Minibinder design against a STAS domain-containing protein

The target was a STAS domain-containing protein from Pseudomonadota.

Target sequence: MNGKNAQMFEIQLGPSGEVVMAGRLDATQCDGALRFLEAVAAPRVIDLARLEYIASSGLRVFLLTQKRVRGSGAGLRLINVPPQIHDIFRYAGFDRIIDMSRAAG

Starting binder sequence: SRRLEVLSEEELRREARDLRETRRELIEYIREEHAEEGEEESPGFRIFMRQLTRELFSDEGFLIALELFAAQARRQ

Computed backbone of the complex, before any changes:
């Protein structure tokens, strides 16, 4: 019997046109997240304030999106990155290629 | 004590495998972007890439990153 207390992953456009992610970006959610980002013509800002969990495979979503956005001369910016998620990006080396800012405190 | 959702041994091994693959893809991305800007790989860029690769794939660096993934599950 598996527990069911994990927050469902959600991805949507916010009121200012930013992409908003919430919940758990695990391996099963990666294809859906990538398809959503591909449907956004020019994703620039991704708000991670409510992201609670990211699997290693979830990092690829950001890598592939960054590659596509860079092809048009822009770059992704991650905002409100929770400290534990920020550490994951840092130790995976992603702070070298993606602009990001941490959530306050 | 509290029961938190934790990664099973198999899930942890899968995370480790995926992390190594993702880091390899990251390294390749950085090389590709450097080449697309029309620049040949300078000796300085090669040294930078060697050092970055060593940091990401060292046993210490890898274990730290893996513990960060595991800690997410325990905080729930």

All structures and outcomes below came from computational prediction and may not reflect real binding.

The first trial made the binder edit E15F in helix 1, where the glutamate lay against target A55 and hydrogen bonded to target S56. The result was predicted parity in binding with the parent sequence, the best design so far, and the edit was not kept. F15 only grazed target Y53 and S56, but binder D18 gained a hydrogen bond to S56, which may have compensated.

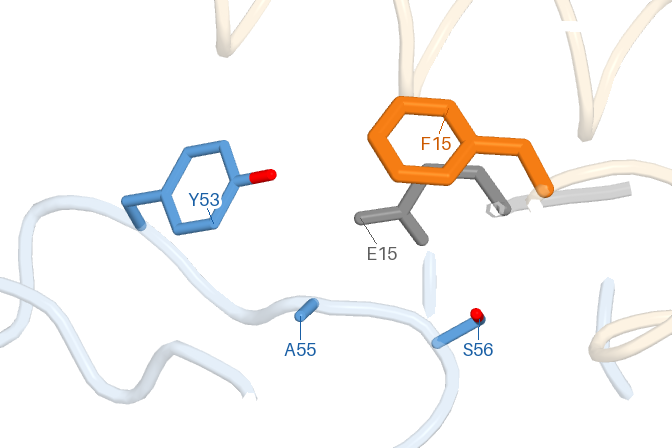
E15F with target Y53, A55 and S56, showing the old side chain in gray, the new one in orange and target residues in blue. These views use one predicted model apiece and draw its polar contacts as dashes; the text counts only contacts that most of the models share.

Trial 2 combined E5L, E33K and Q72A. Binder E5 and E33 formed salt bridges with target R24 and R70, respectively, while Q72 touched target Y53, I54 and I88 and hydrogen bonded to the I54 backbone. Modeling suggested that the binder lost affinity, and the edits were discarded. No reliable pose emerged. Removing both salt bridges, placing lysine near arginine and shortening residue 72 could all have contributed.

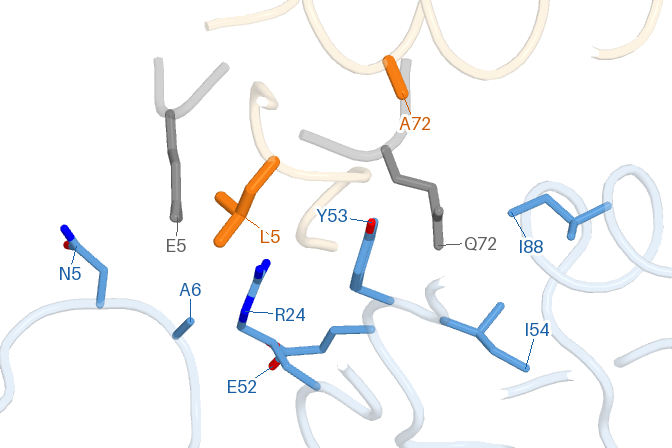
Q72A and E5L with target residues including R24, Y53, I54 and I88.

Trial 3 made I64K in helix 3, where the isoleucine rested against target Y91. The edit was predicted to help binding and entered the parent sequence. K64 still touched Y91, while binder F48 lost contact with target R96. Lysine can lay its carbon chain along an aromatic ring and leave its charge in water, but the contacts alone did not explain the gain.

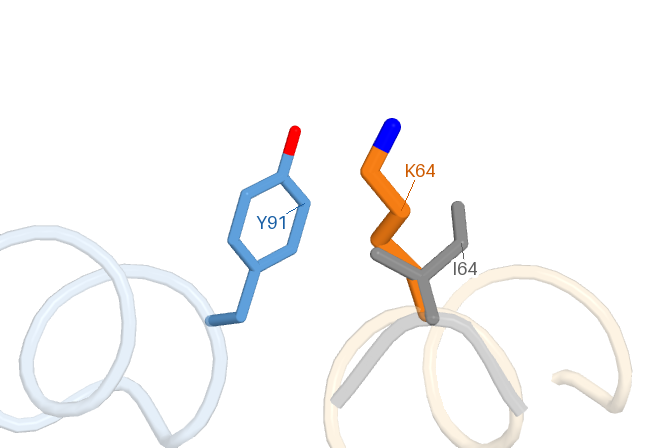
I64K with target Y91.

Trial 4 combined Y29F, A65D and L68F. Binder Y29 lay against target L63, Q66, K67 and I97, A65 against target Y91, and L68 against target D87, I88 and Y91. Per the model, binding moved neither up nor down, so the parent sequence stayed. F29 kept all four contacts, suggesting that the ring mattered more than the hydroxyl. D65 hydrogen bonded to Y91, but F68 lost D87 and binder K64 lost Y91, so gains and losses may have canceled.

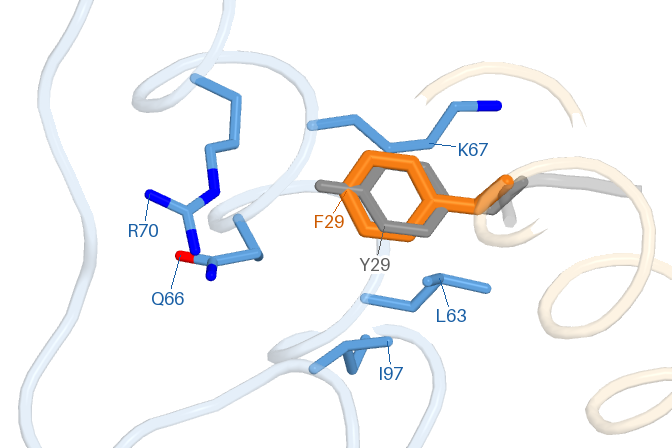
Y29F with target L63, Q66, K67, R70 and I97.

Trial 5 made R23E in helix 1, replacing an arginine that hydrogen bonded to the backbone of target Y91. Recognition of the target was expected to continue unaltered, and the edit was not kept. E23 only brushed target Y91 and A92, while binder T22 gained a hydrogen bond to the target S56 backbone. The arginine's charge appeared dispensable.

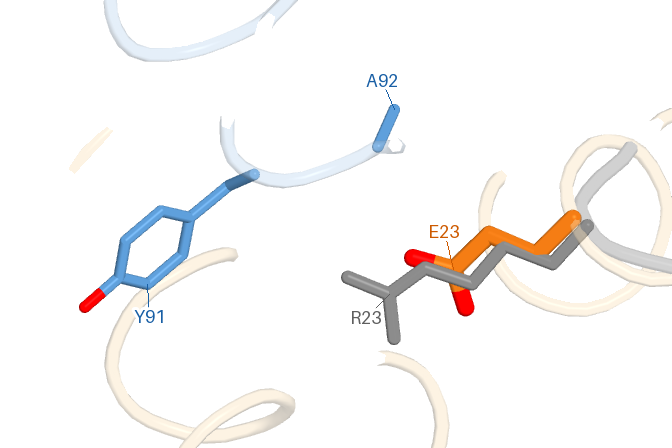
R23E with target Y91 and A92.

Trial 6 combined E15G, L19I and E32K, all in helix 1. Binder E15 hydrogen bonded to target S56, L19 lightly touched target S56, L59 and A92, and E32 formed a salt bridge with target K67. The result was a large predicted loss in binding, and the edits were dropped. The binder could not be placed reliably. Since E15F had been tolerated, losing the glutamate seemed an insufficient explanation. Glycine may have loosened the helix, and K32 may have repelled K67.

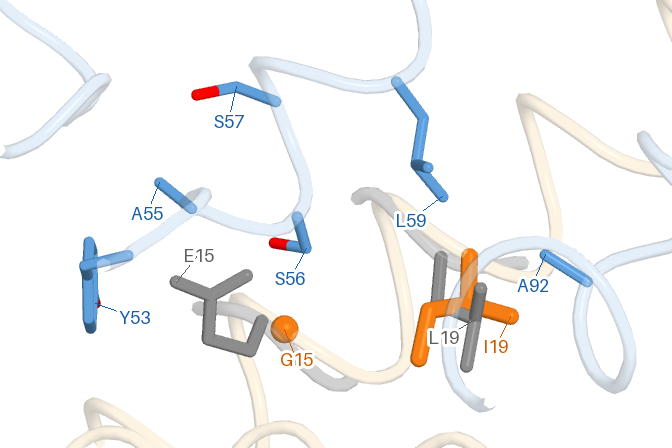
E15G and L19I with target residues including S56, L59 and A92.

Trial 7 made R23L, again removing the hydrogen bond to the target Y91 backbone. Modeling suggested that the binder gained affinity, and the edit joined the parent sequence. L23 settled against target A92, while binder L19 and T22 gained contacts with target S56 and L59, respectively. A nonpolar side chain probably suited the alanine's methyl group better than either arginine or glutamate.

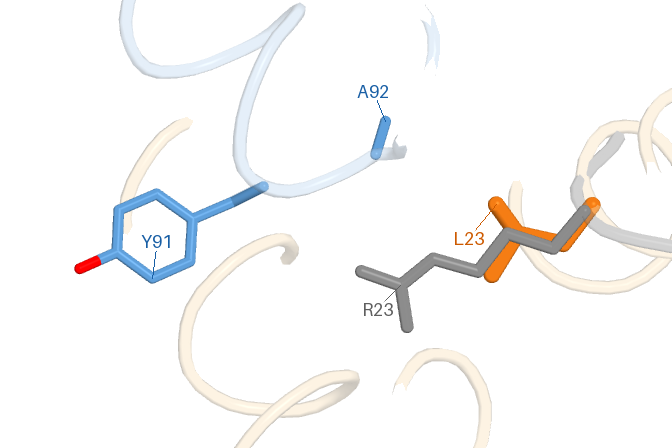
R23L with target Y91 and A92.

Trial 8 made Q72L in helix 3, where the glutamine touched target Y53, I54 and I88 and hydrogen bonded to the I54 backbone. The edit was predicted to be binding-neutral and was not adopted here. L72 lay against target Y53, I85 and I88, apparently trading the hydrogen bond for nonpolar contact of similar value.

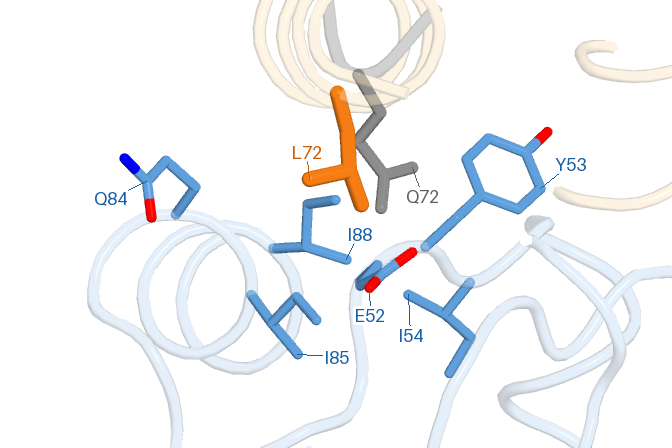
Q72L with target residues including Y53, I54, I85 and I88.

Trial 9 combined E15I, Y29D and L52E. Binder E15 hydrogen bonded to target S56, Y29 covered target L63, K67 and I97, and L52 in helix 2 lay along target R96. Per the model, binding moved sharply downward, and the edits were rejected. There was no dependable pose. Putting a short, charged aspartate against L63 and I97 was a plausible cause, though the other edits could have shared the blame.

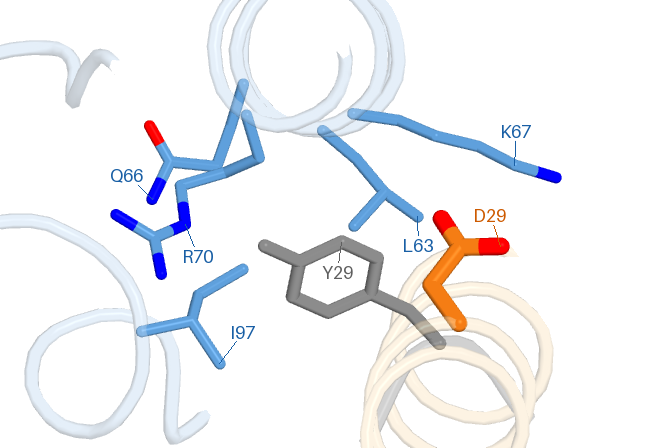
Y29D, laid onto the earlier design's pose, with target L63, Q66, K67, R70 and I97.

Trial 10 combined F48D, Q72Y and R75Y. Binder F48 grazed target R96, Q72 touched target Y53, I54 and I88, and R75 hydrogen bonded to the target E52 backbone. Recognition was expected to deteriorate greatly, so the parent sequence stayed. D48 formed a salt bridge with R96. Y72 touched target Y53, Q84, I85 and I88 but lost the hydrogen bond to I54, and Y75 had no stable contact. The salt bridge may not have repaid these losses, or aspartate may have disturbed the binder's own packing.

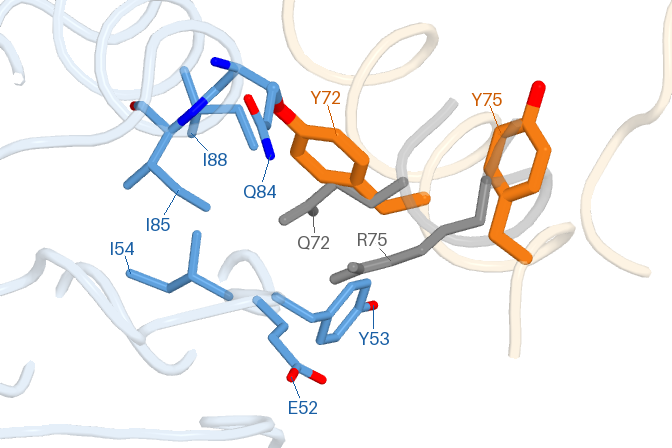
Q72Y and R75Y with target residues including E52, Y53, I54 and I88.

Trial 11 made F48L alone in helix 2, where the phenylalanine only skimmed target R96. The result was predicted parity with the parent sequence, and the edit was not kept. L48 made no lasting target contact, suggesting that the ring had added little to the interface.

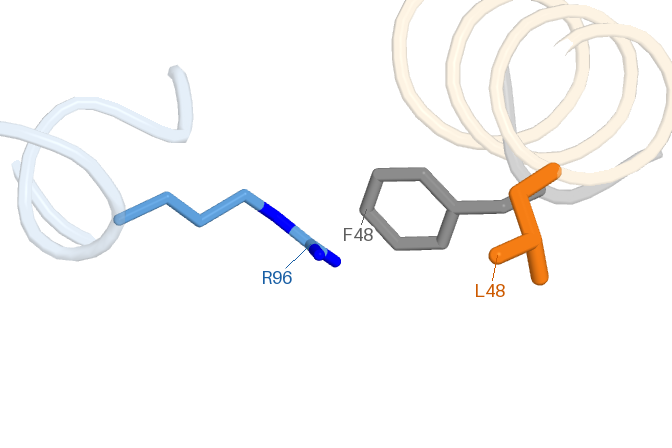
F48L with target R96.

Trial 12 combined K64I, A65E and R75M. Binder K64 and A65 both touched target Y91, and R75 hydrogen bonded to the target E52 backbone. Modeling suggested that the binder lost much of its affinity, and the edits were discarded. I64 still touched Y91, E65 lay against target I88, Y91 and A92, and M75 shifted to target Q84. Undoing I64K, pressing a charge into a nonpolar patch and losing the E52 bond were all possible costs.

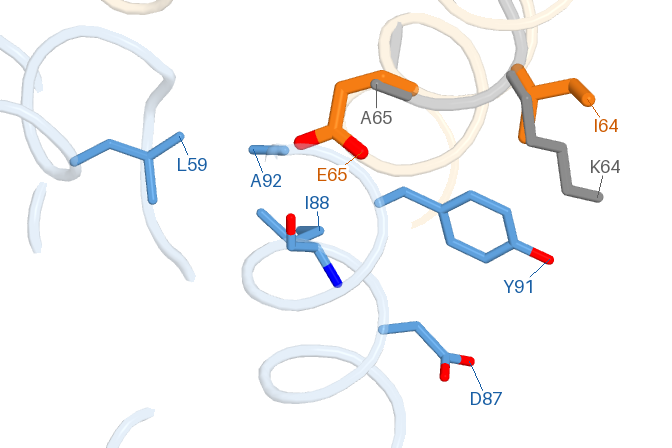
A65E and K64I with target residues including I88, Y91 and A92.

Trial 13 combined D18V, F48Y and F69Q. Binder D18 touched target S57, F48 grazed target R96, and F69 covered target I54, A55, S56, L59 and I88. The set was predicted to help binding and entered the parent sequence. V18 touched S56 and S57, Y48 hydrogen bonded to R96, and Q69 hydrogen bonded to S56 while staying against I88. Better pairing of polar groups may have outweighed the lost aromatic surface, but no edit could be credited alone.

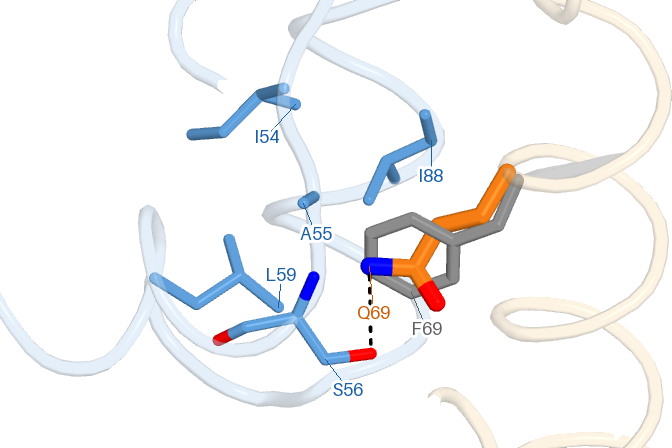
F69Q with target I54, A55, S56, L59 and I88.

Trial 14 made E37A in helix 1, at a position with no persistent target contact. Per the model, binding moved neither up nor down, and the edit was not kept. A37 also stayed clear of the target, consistent with a position outside the interface.

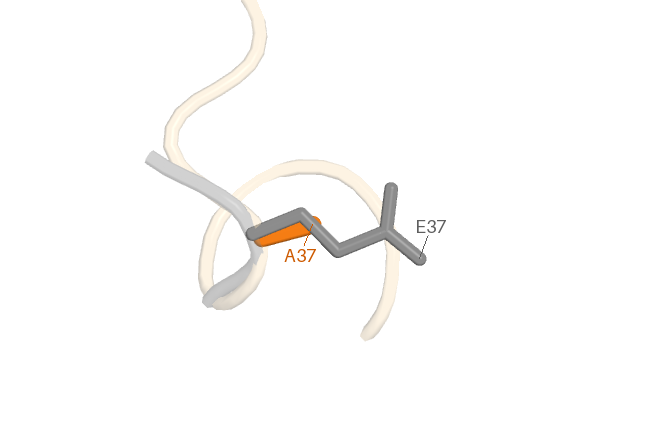
E37A, with no target residue close enough to be drawn.

Trial 15 combined L23P, Y29F and R74K. Binder L23 touched target A92, Y29 covered target L63, Q66, K67 and I97, and R74 lay against the like-charged target R24. Recognition was expected to deteriorate severely, and the edits were dropped. P23 and K74 had no stable target contacts, F29 exchanged L63 for target R70, and binder T22 lost target L59 and R60. Because Y29F had been tolerated in trial 4, proline distorting helix 1 was the likeliest cause.

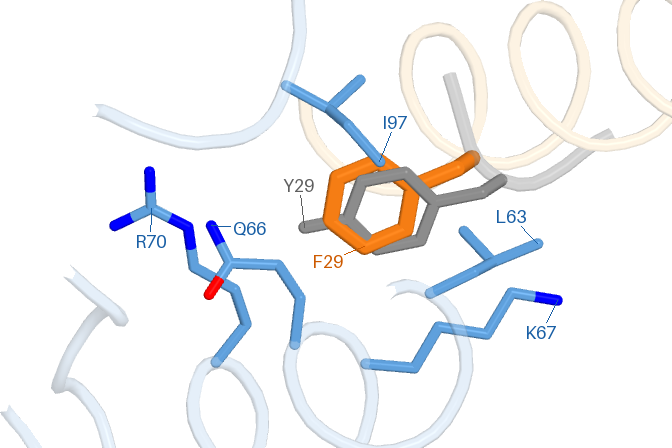
Y29F with target L63, Q66, K67, R70 and I97.

Trial 16 combined L7W, E55R and Q72L. Binder L7, in a loop, had no stable target contact, E55 formed a salt bridge with target R96, and Q72 touched target Y53 and I88 and hydrogen bonded to the target I54 backbone. The result was a predicted gain in binding, and all three edits joined the parent sequence. W7 hydrogen bonded to Y53, which binder A73 also now touched, and L72 moved to target Q84. The contacts with Y53 may have outweighed placing R55 near the like-charged R96, although no edit was isolated in this background.

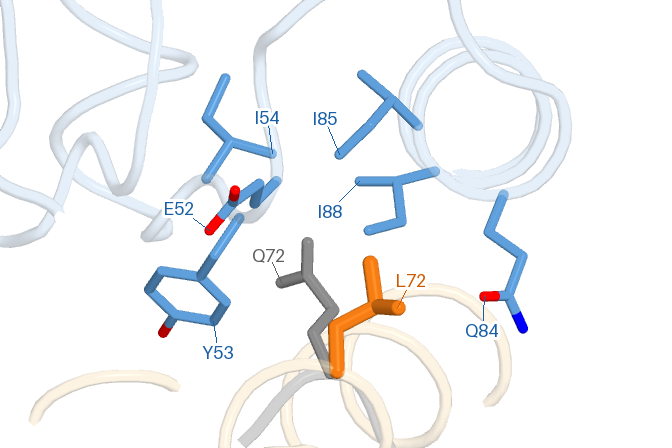
Q72L with target residues including Y53, I54, Q84 and I88.

Trial 17 combined V18D, Y29D and L68A. Binder V18 touched target S56 and S57, Y29 covered target L63, Q66, K67 and I97, and L68 lay against target Q84, D87 and I88. Modeling suggested a large loss of affinity, and the edits were rejected. As with the earlier Y29D variant, no reliable pose was found. Stripping nonpolar surface from helices 1 and 3 together probably left too little to seat the binder.

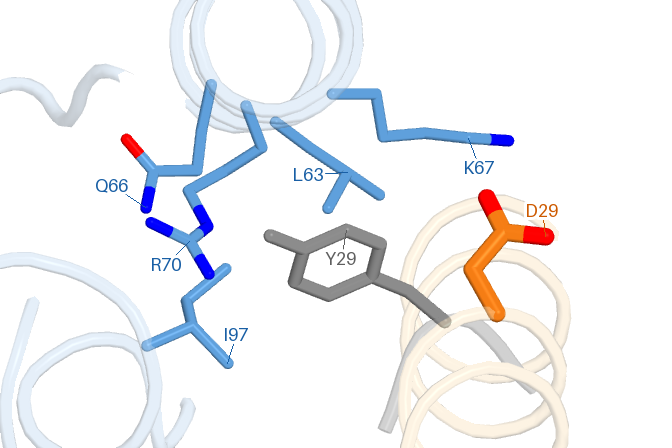
Y29D, laid onto the earlier design's pose, with target L63, Q66, K67, R70 and I97.

The best design came from trial 16 and carried L7W, D18V, R23L, F48Y, E55R, I64K, F69Q and Q72L. It was predicted to bind far better than the starting design, with a confidently modeled interface.

Final binder sequence: SRRLEVWSEEELRREARVLRETLRELIEYIREEHAEEGEEESPGFRIYMRQLTRRLFSDEGFLKALELQAALARRQ

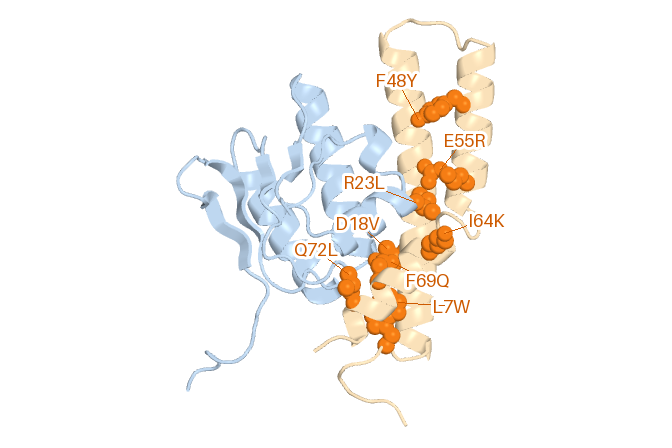
The final complex, with the target in pale blue, the binder in pale orange and side chains that differ from the start as orange spheres.

Overall, the predictions favored nonpolar coverage of the target's helices. In the binder, this meant an aromatic ring at 29 over target L63 and I97, leucine at 23 against target A92, and a large nonpolar residue at 68 against target I88. Binder T22, L26, I30 and L56 added contacts but were never varied. Lysine was preferred to isoleucine at binder position 64, beside target Y91.

Polar partners completed the favored interface, with binder E15 and Q69 bonding to target S56, binder W7 to target Y53, and binder E25 and E33 pairing with target R60 and R70. Binder positions 15, 37, 48 and 72 each tolerated a single edit. The predictions argued against glycine at 15, proline at 23, aspartate at 29, lysine at 32 or 33, and replacing R75, although each of these was tested only alongside other edits.